# Mutations at a nanobody interface with the molybdopterin synthase sulfur carrier subunit

The chosen site on the bacterial molybdopterin synthase sulfur carrier subunit poses a problem of polar recognition. An exposed strand edge lies beside a helix and loop where acidic and basic side chains sit close together, and a binder must compensate for the water it strips from these groups.

Target sequence: MTVKVNISYFAWLRERAGVETEQFETSAQTPAQLWTELDARHDFNTERRHLKVAVNDAFSSWDASLADGDRIVFIPPVSGG

Starting nanobody: DVQLVESGGGLVQAGGSLRLSCAASGFTISSNYMYWGRQAPGKGREWVSGINARRGRTAYASSVKGRFTISRDNAKNTLYLQMNNLKPEDTALYYCVKERPGSGAYRSYSFDDLYWGQGTQVTVSS

Predicted structure:
Amino acid sequence: MTVKVNISYFAWLRERAGVETEQFETSAQTPAQLWTELDARHDFNTERRHLKVAVNDAFSSWDASLADGDRIVFIPPVSGG
Amino acid sequence: DVQLVESGGGLVQAGGSLRLSCAASGFTISSNYMYWGRQAPGKGREWVSGINARRGRTAYASSVKGRFTISRDNAKNTLYLQMNNLKPEDTALYYCVKERPGSGAYRSYSFDDLYWGQGTQVTVSS
């Protein structure tokens, strides 16, 4: 089954993706599977262990079940500055 | 016009190998994110493997990683999927996909925004 999710990117992920948000139809069942697909798509070249994920405004496990309409945010590490 | 023509499917015994081809026209595959999807009987579409336009990095669904290899030949404008150690659960209609470019700060990647071919049937007997 596929779901449509709304993905927001921040910081350097946003610059790499070239978009702030995207609606994405996917067969991924979890944020981990979704990240694998998005990394291939945007060439983020970043393993998910370096990120946090939020689903519907709450931090989520990478193995949570995705649902149609979910709002997903990938949160990169903050660079020193 | 964008066209995608898949070929290389067939009937194969478990443990066997097949190489799928997707001949593309109307666009340059190296300038686009390309992927293989599949649809098994009675099931929804599944993303299998993708290849990125920028550096040609590849990624795979966990169910096929280590067994399938996506590649492209830019001179022939053709996408490939090498499938090794095939299993009955790999039985599906396989299709290659090009997505329509988005615009602005918001982008949508629904089935309405996809270009895909007729597909090529892969059937793996036990």

All structures here are computed, and each outcome reflects a prediction about the interface rather than a measured affinity.

In the starting model, the binder's CDR3 pairs its backbone with the target between Glu20 and Glu25. Binder Tyr33, Trp47 and Glu99 meet the helix, while CDR2 reaches target Asp39 and Asp43. Each mutant is compared with the baseline, the best design up to that point.

## I29F

I29F, in CDR1, is predicted to bind better and becomes the baseline. Neither isoleucine nor phenylalanine makes a lasting target contact here. Binder Arg57 gains a hydrogen bond to target Asn45, so the effect may be indirect.

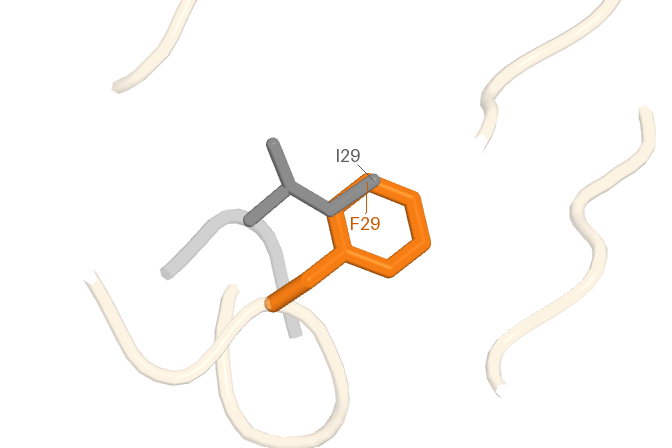
I29F is shown with the old side chain gray and the new one orange; target residues, blue in close-ups, are too distant to appear. The close-ups each come from a single predicted structure, whose polar contacts are dashed; the text counts only contacts that most of the models share.

## R57S, A59G and R107S

This triple mutant scores far below the baseline and has no reliable binding pose. In the baseline's CDR2, Arg57 forms salt bridges with target Asp39 and Asp43, and Ala59 rests on target Thr36. CDR3 Arg107 lies against target Val19 and pairs with the strand backbone. All three side chains shrink, and their effects cannot be separated.

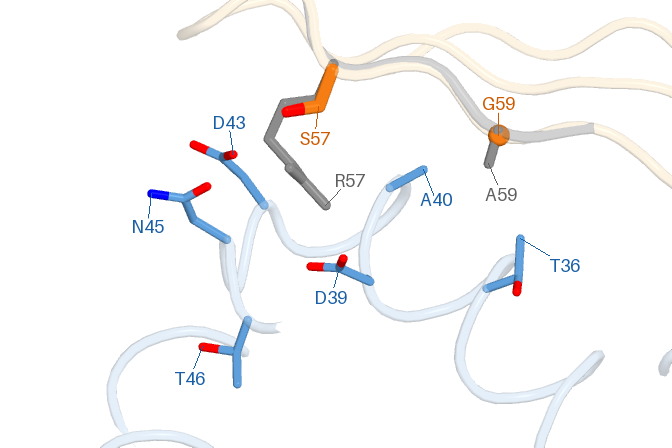
R57S and A59G are overlaid on the baseline pose near target Thr36, Asp39 and Asp43.

## R55H, A59D and S108P

Together, R55H, A59D and S108P are strongly disfavored by the calculation, which cannot place the binder with confidence. Histidine, mostly neutral, is a poor substitute in the salt bridge from CDR2 Arg55 to target Asp43, and aspartate brings charge against target Thr36. Proline removes the hydroxyl of CDR3 Ser108, which hydrogen-bonds to target Gln23, and could distort the paired backbone. Any of these may contribute.

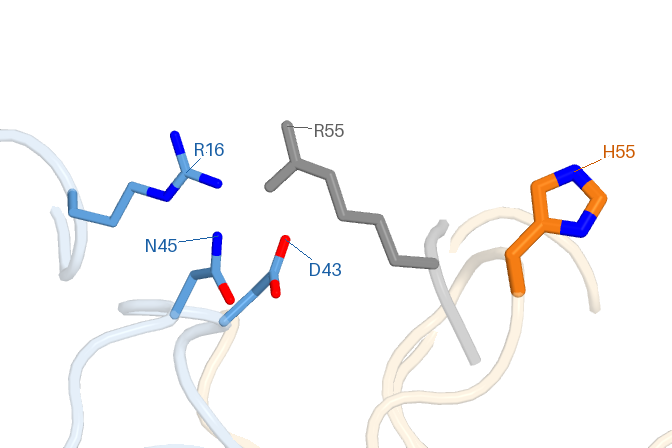
R55H is superimposed on the baseline pose beside target Arg16, Asp43 and Asn45.

## R57N

R57N alone is expected to hurt greatly, and no dependable complex emerges. Binder Arg57 reaches target Asp39, Asp43 and Asn45. Asparagine is shorter and neutral, so the loss of the salt bridges is a plausible cause in this background.

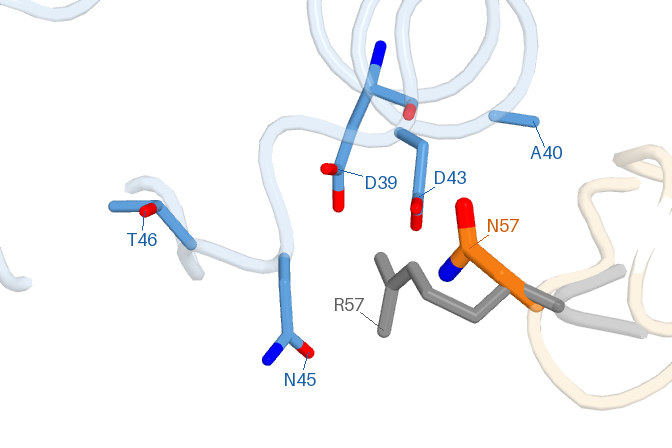
R57N is laid onto the baseline pose near target Asp39, Asp43 and Asn45.

## A105K

A105K, in CDR3, is computed to be favorable and joins I29F in the baseline. Binder Ala105 already touches target Glu20 and shares backbone hydrogen bonds with Glu20 and Thr21. Lysine preserves these contacts and adds a salt bridge to Glu20, the likely source of the gain.

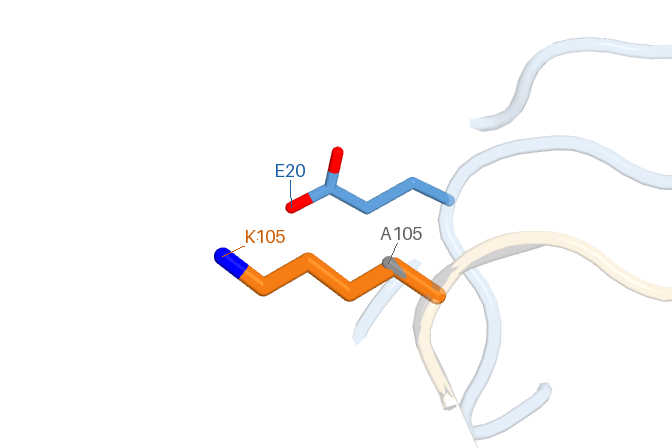
A105K is shown beside target Glu20.

## R57N and S110N

The mutant pairing R57N with S110N is predicted to bind much worse, with no settled pose. Baseline Arg57 now also hydrogen-bonds to the backbone of target Asp39, and CDR3 Ser110 bonds to target Glu25. The result resembles that of R57N alone, so it reveals little about S110N.

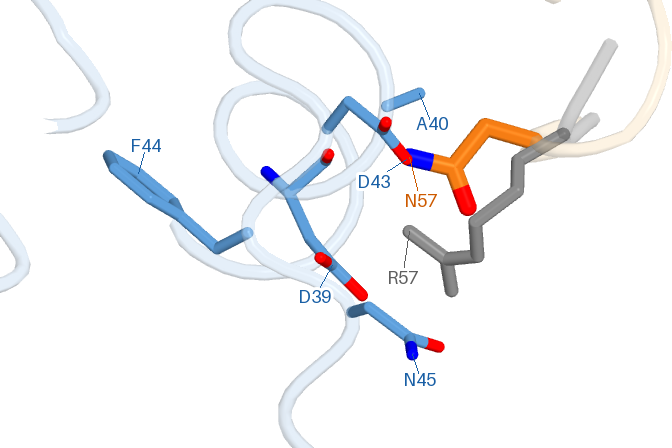
R57N is overlaid on the baseline pose by target Asp39, Asp43, Phe44 and Asn45.

## R57M, F111L and D112L

This combination is computed to be highly unfavorable, and its placement is uncertain. Methionine retains much of the length of binder Arg57 but offers the target aspartates no charge. In CDR3, leucine replaces both Phe111, which lies against target Thr2 and Glu25, and Asp112, which only grazes Glu25. Lost charge pairing and altered packing could both matter.

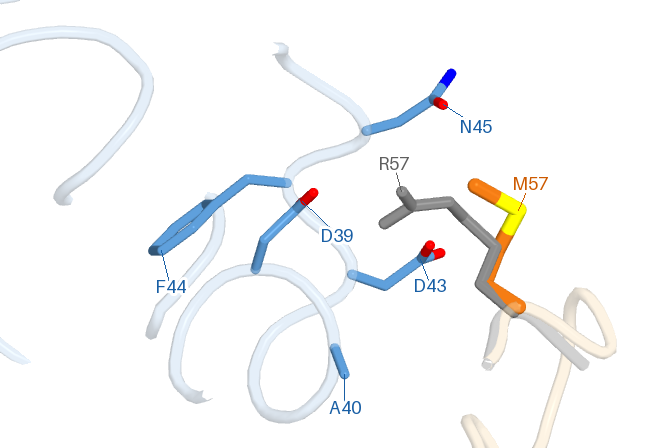
R57M is placed on the baseline pose near target Asp39, Asp43 and Asn45.

## R54G and P101E

With R54G and P101E, the design scores far below the baseline and lacks a credible pose. CDR2 Arg54 forms a salt bridge with target Asp43, despite lying near the like charge of target Arg16, whereas CDR3 Pro101 has no persistent contact. Glycine removes that bridge and may loosen the loop, though this mutant does not isolate it.

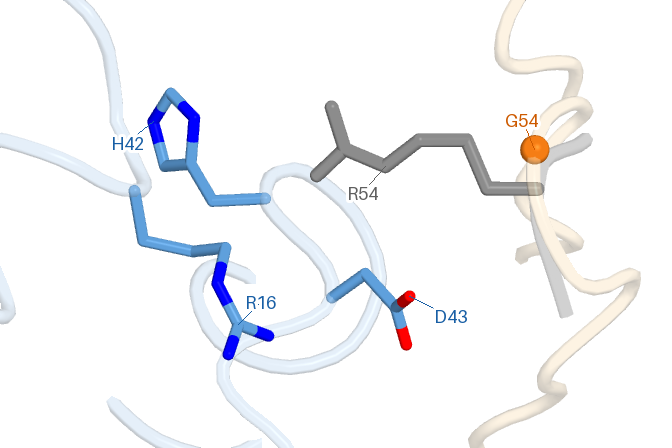
R54G is shown with target Arg16, His42 and Asp43.

## R54G and E99A

The calculation also heavily disfavors R54G with E99A, leaving the pose unresolved. Besides the bridge to target Asp43, this mutant gives up the one between CDR3 Glu99 and target Arg41. The recurrence of R54G suggests that binder Arg54 matters, but a second mutation accompanies it each time.

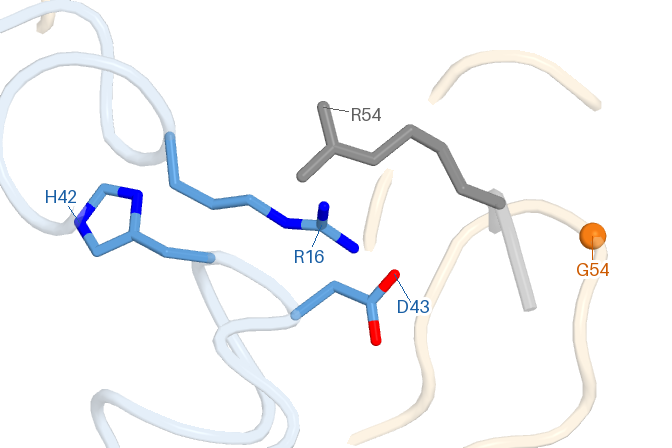
R54G is superimposed on the baseline pose near target Arg16, His42 and Asp43.

## R57N in the Lys105 background

R57N alone, on the baseline that now carries A105K, is again predicted to bind far worse. No trustworthy pose replaces the contacts of binder Arg57 with target Asp39, Asp43 and Asn45. The added salt bridge in CDR3 apparently cannot compensate.

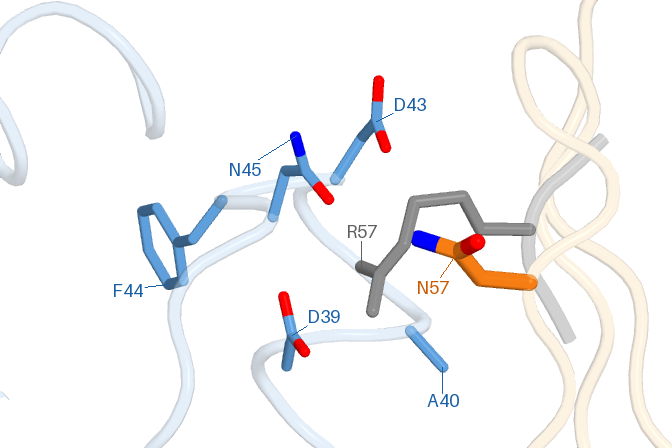
R57N appears alongside target Asp39, Asp43 and Asn45.

## Y33K and K105L

Combining Y33K with K105L is expected to hurt severely, and the binder finds no definite position. CDR1 Tyr33 normally rests against target Ala40 and Arg41, where lysine would bring like charges together. Leucine at binder position 105 also forfeits the salt bridge to target Glu20, so both mutations plausibly worsen the charge match.

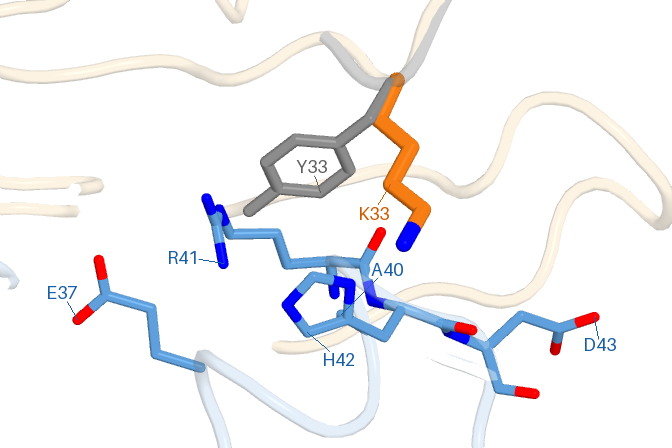
Y33K is overlaid on the baseline pose near target Glu37, Ala40 and Arg41.

## S108D

The single mutation S108D is computed to be very unfavorable, with no reliable pose. Binder Ser108 hydrogen-bonds to target Gln23, on a stretch that also carries Glu20, Glu22 and Glu25. A carboxylate there is probably repelled, and would be costly to remove from water.

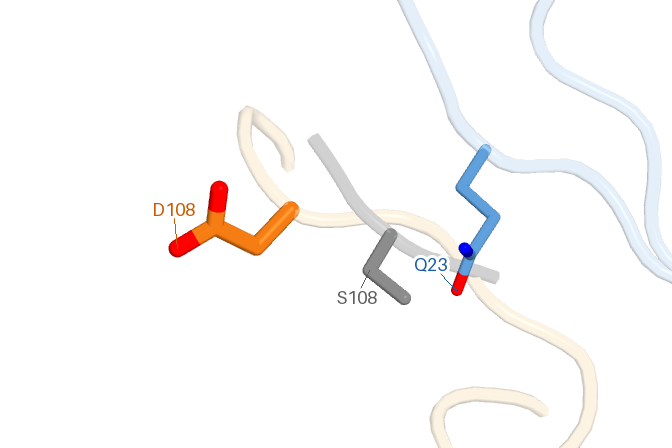
S108D is laid onto the baseline pose next to target Gln23.

## Y106L and S110N

The Y106L and S110N mutant scores below the baseline. In CDR3, Leu106 loses the contact that tyrosine makes with target Thr21. Binder Asn110 lies against target Lys4, Gln23 and Glu25, and hydrogen-bonds to Gln23 instead of Glu25. Binder Tyr109 meanwhile loses its backbone bond to target Glu25, suggesting that the new side-chain contacts do not repay the lost packing and strand pairing.

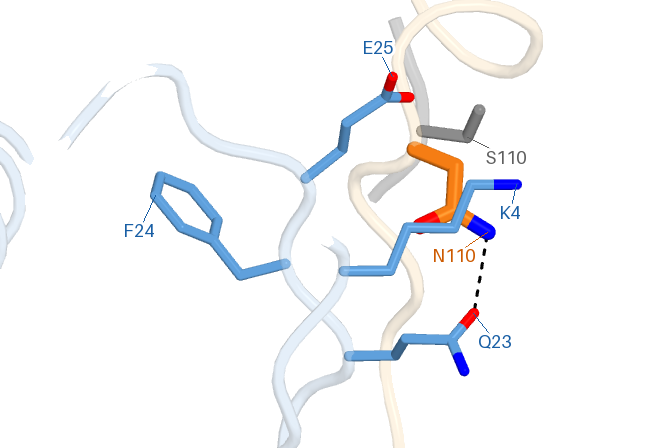
S110N is shown among target Lys4, Gln23, Phe24 and Glu25.

## R55D

R55D is predicted to bind much worse. The salt bridge from binder Arg55 to target Asp43 gives way to two neighboring carboxylates. Although the mutation removes a positive charge near target Arg16, turning attraction to Asp43 into repulsion appears to outweigh that relief.

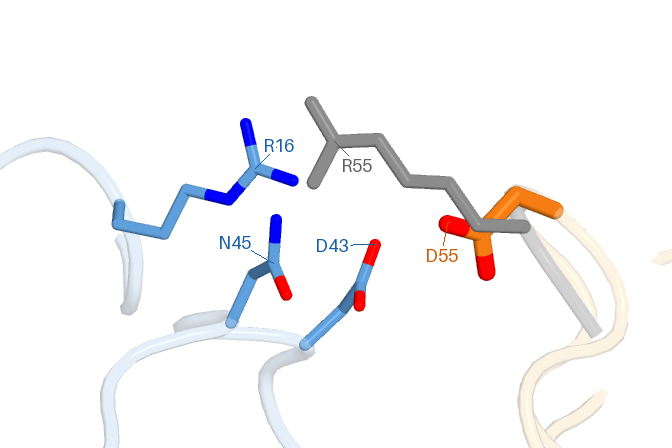
R55D is shown with target Arg16, Asp43 and Asn45.

## R57N, S110N and L114N

This triple mutant is favored by the calculation, and all three mutations enter the baseline. Binder Asn57 gives up the arginine's salt bridges and only brushes target Ala40, Asp43 and Asn45. Binder Asn110 hydrogen-bonds to target Lys4 in place of Glu25, while CDR3 position 114 has no stable target contact before or after.

Only L114N separates this mutant from the strongly disfavored R57N and S110N pair, so it makes the difference in this context. The contacts do not explain why, although a change in CDR3 conformation is conceivable. The need for binder Arg57 evidently depends on the rest of the sequence.

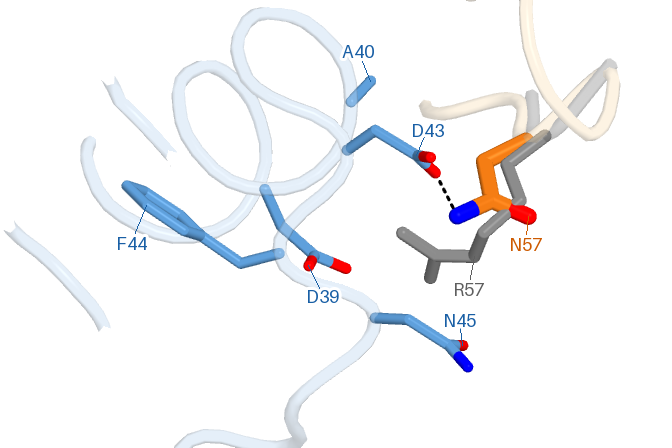
R57N is shown near target Asp39, Ala40, Asp43 and Asn45.

## R55K, Y109E and D112G

These three mutations are expected to hurt badly, and they yield no convincing pose. Binder Tyr109 lies against target Glu22, Phe24 and Arg41 while its backbone pairs with Gln23 and Glu25. Glutamate would remove the ring and put a negative charge beside Glu22. That seems more disruptive than R55K, which keeps its charge, or D112G, which alters a marginal contact with target Glu25, but none is tested alone.

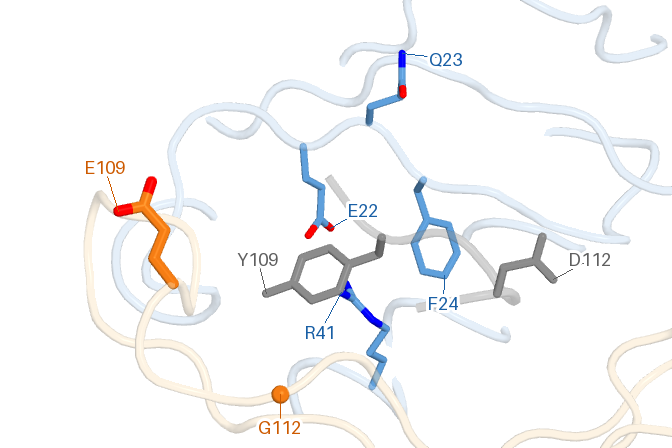
Y109E and D112G are overlaid on the baseline pose with target Glu22, Gln23, Phe24 and Arg41.

## P101E and S108I

P101E with S108I scores above the baseline, and both are carried forward. Binder Ile108 trades serine's hydrogen bond to target Gln23 for packing against the same residue, and its β-branched side chain suits an extended backbone. Binder Glu101, like the proline, makes no lasting target contact. The contacts point toward S108I, but an indirect contribution from P101E remains possible.

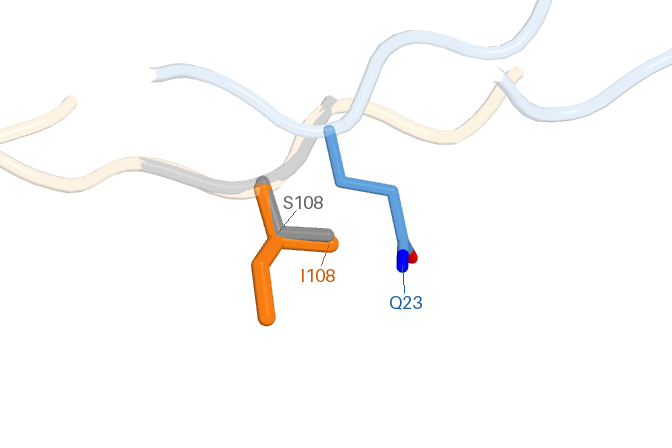
S108I is shown against target Gln23.

## Y33R

Y33R is strongly disfavored by the calculation and leaves no well-defined complex. It replaces the binder ring that rests on target Ala40 and Arg41 with a flexible, positively charged side chain. Lost packing and repulsion from Arg41 would explain this result and also fit the earlier mutant containing Y33K.

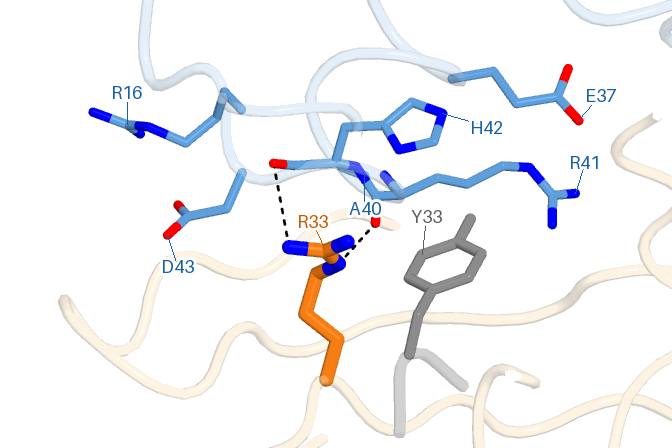
Y33R is shown near target Arg16, Glu37, Ala40 and Arg41.

## The resulting design and the preferences of the site

The best design carries I29F, R57N, P101E, A105K, S108I, S110N and L114N. It is predicted to bind far better than the starting nanobody, and its interface is modelled with confidence.

Final sequence: DVQLVESGGGLVQAGGSLRLSCAASGFTFSSNYMYWGRQAPGKGREWVSGINARRGNTAYASSVKGRFTISRDNAKNTLYLQMNNLKPEDTALYYCVKEREGSGKYRIYNFDDNYWGQGTQVTVSS

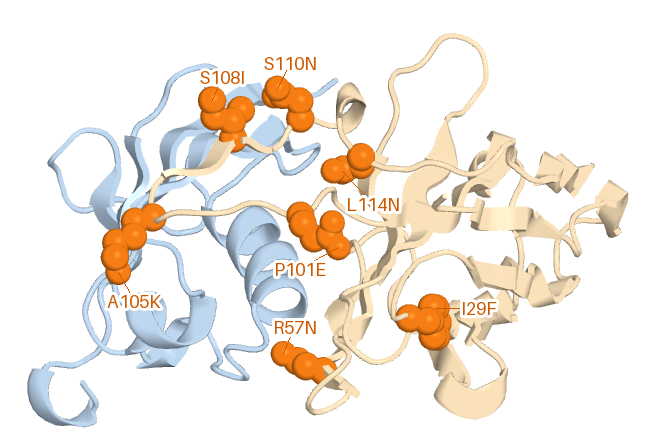
The whole final complex is shown with the target pale blue, the binder pale orange and the side chains that differ from the start as orange spheres.

Along the target's strand edge, the predictions favor a CDR3 that maintains backbone hydrogen bonds through binder positions 105, 107, 109 and 111. Lysine at 105 complements target Glu20. The favored designs keep aromatic rings at 106, 109 and 111, although these are only ever replaced alongside other mutations. Binder position 108 accepts neutral serine or isoleucine against target Gln23, while aspartate is disfavored.

At the helix and adjoining loop, the predictions favor binder Tyr33 against target Ala40 and Arg41, with binder Glu99 balancing that arginine. Framework Trp47, never varied, covers target Thr36 and Glu37. Binder Arg54 and Arg55 both pair with target Asp43, and the calculations argue against a negative charge at 55 or a positive one at 33.

Binder position 57 prefers arginine until S110N and L114N are both present. Asparagine is then accepted, and in the final model it hydrogen-bonds to the backbone of target Asp39. The predictions thus favor intact strand pairing, aromatic packing and locally matched charges, supported by binder residues such as Phe29 and Asn114 that make no steady contact with the target.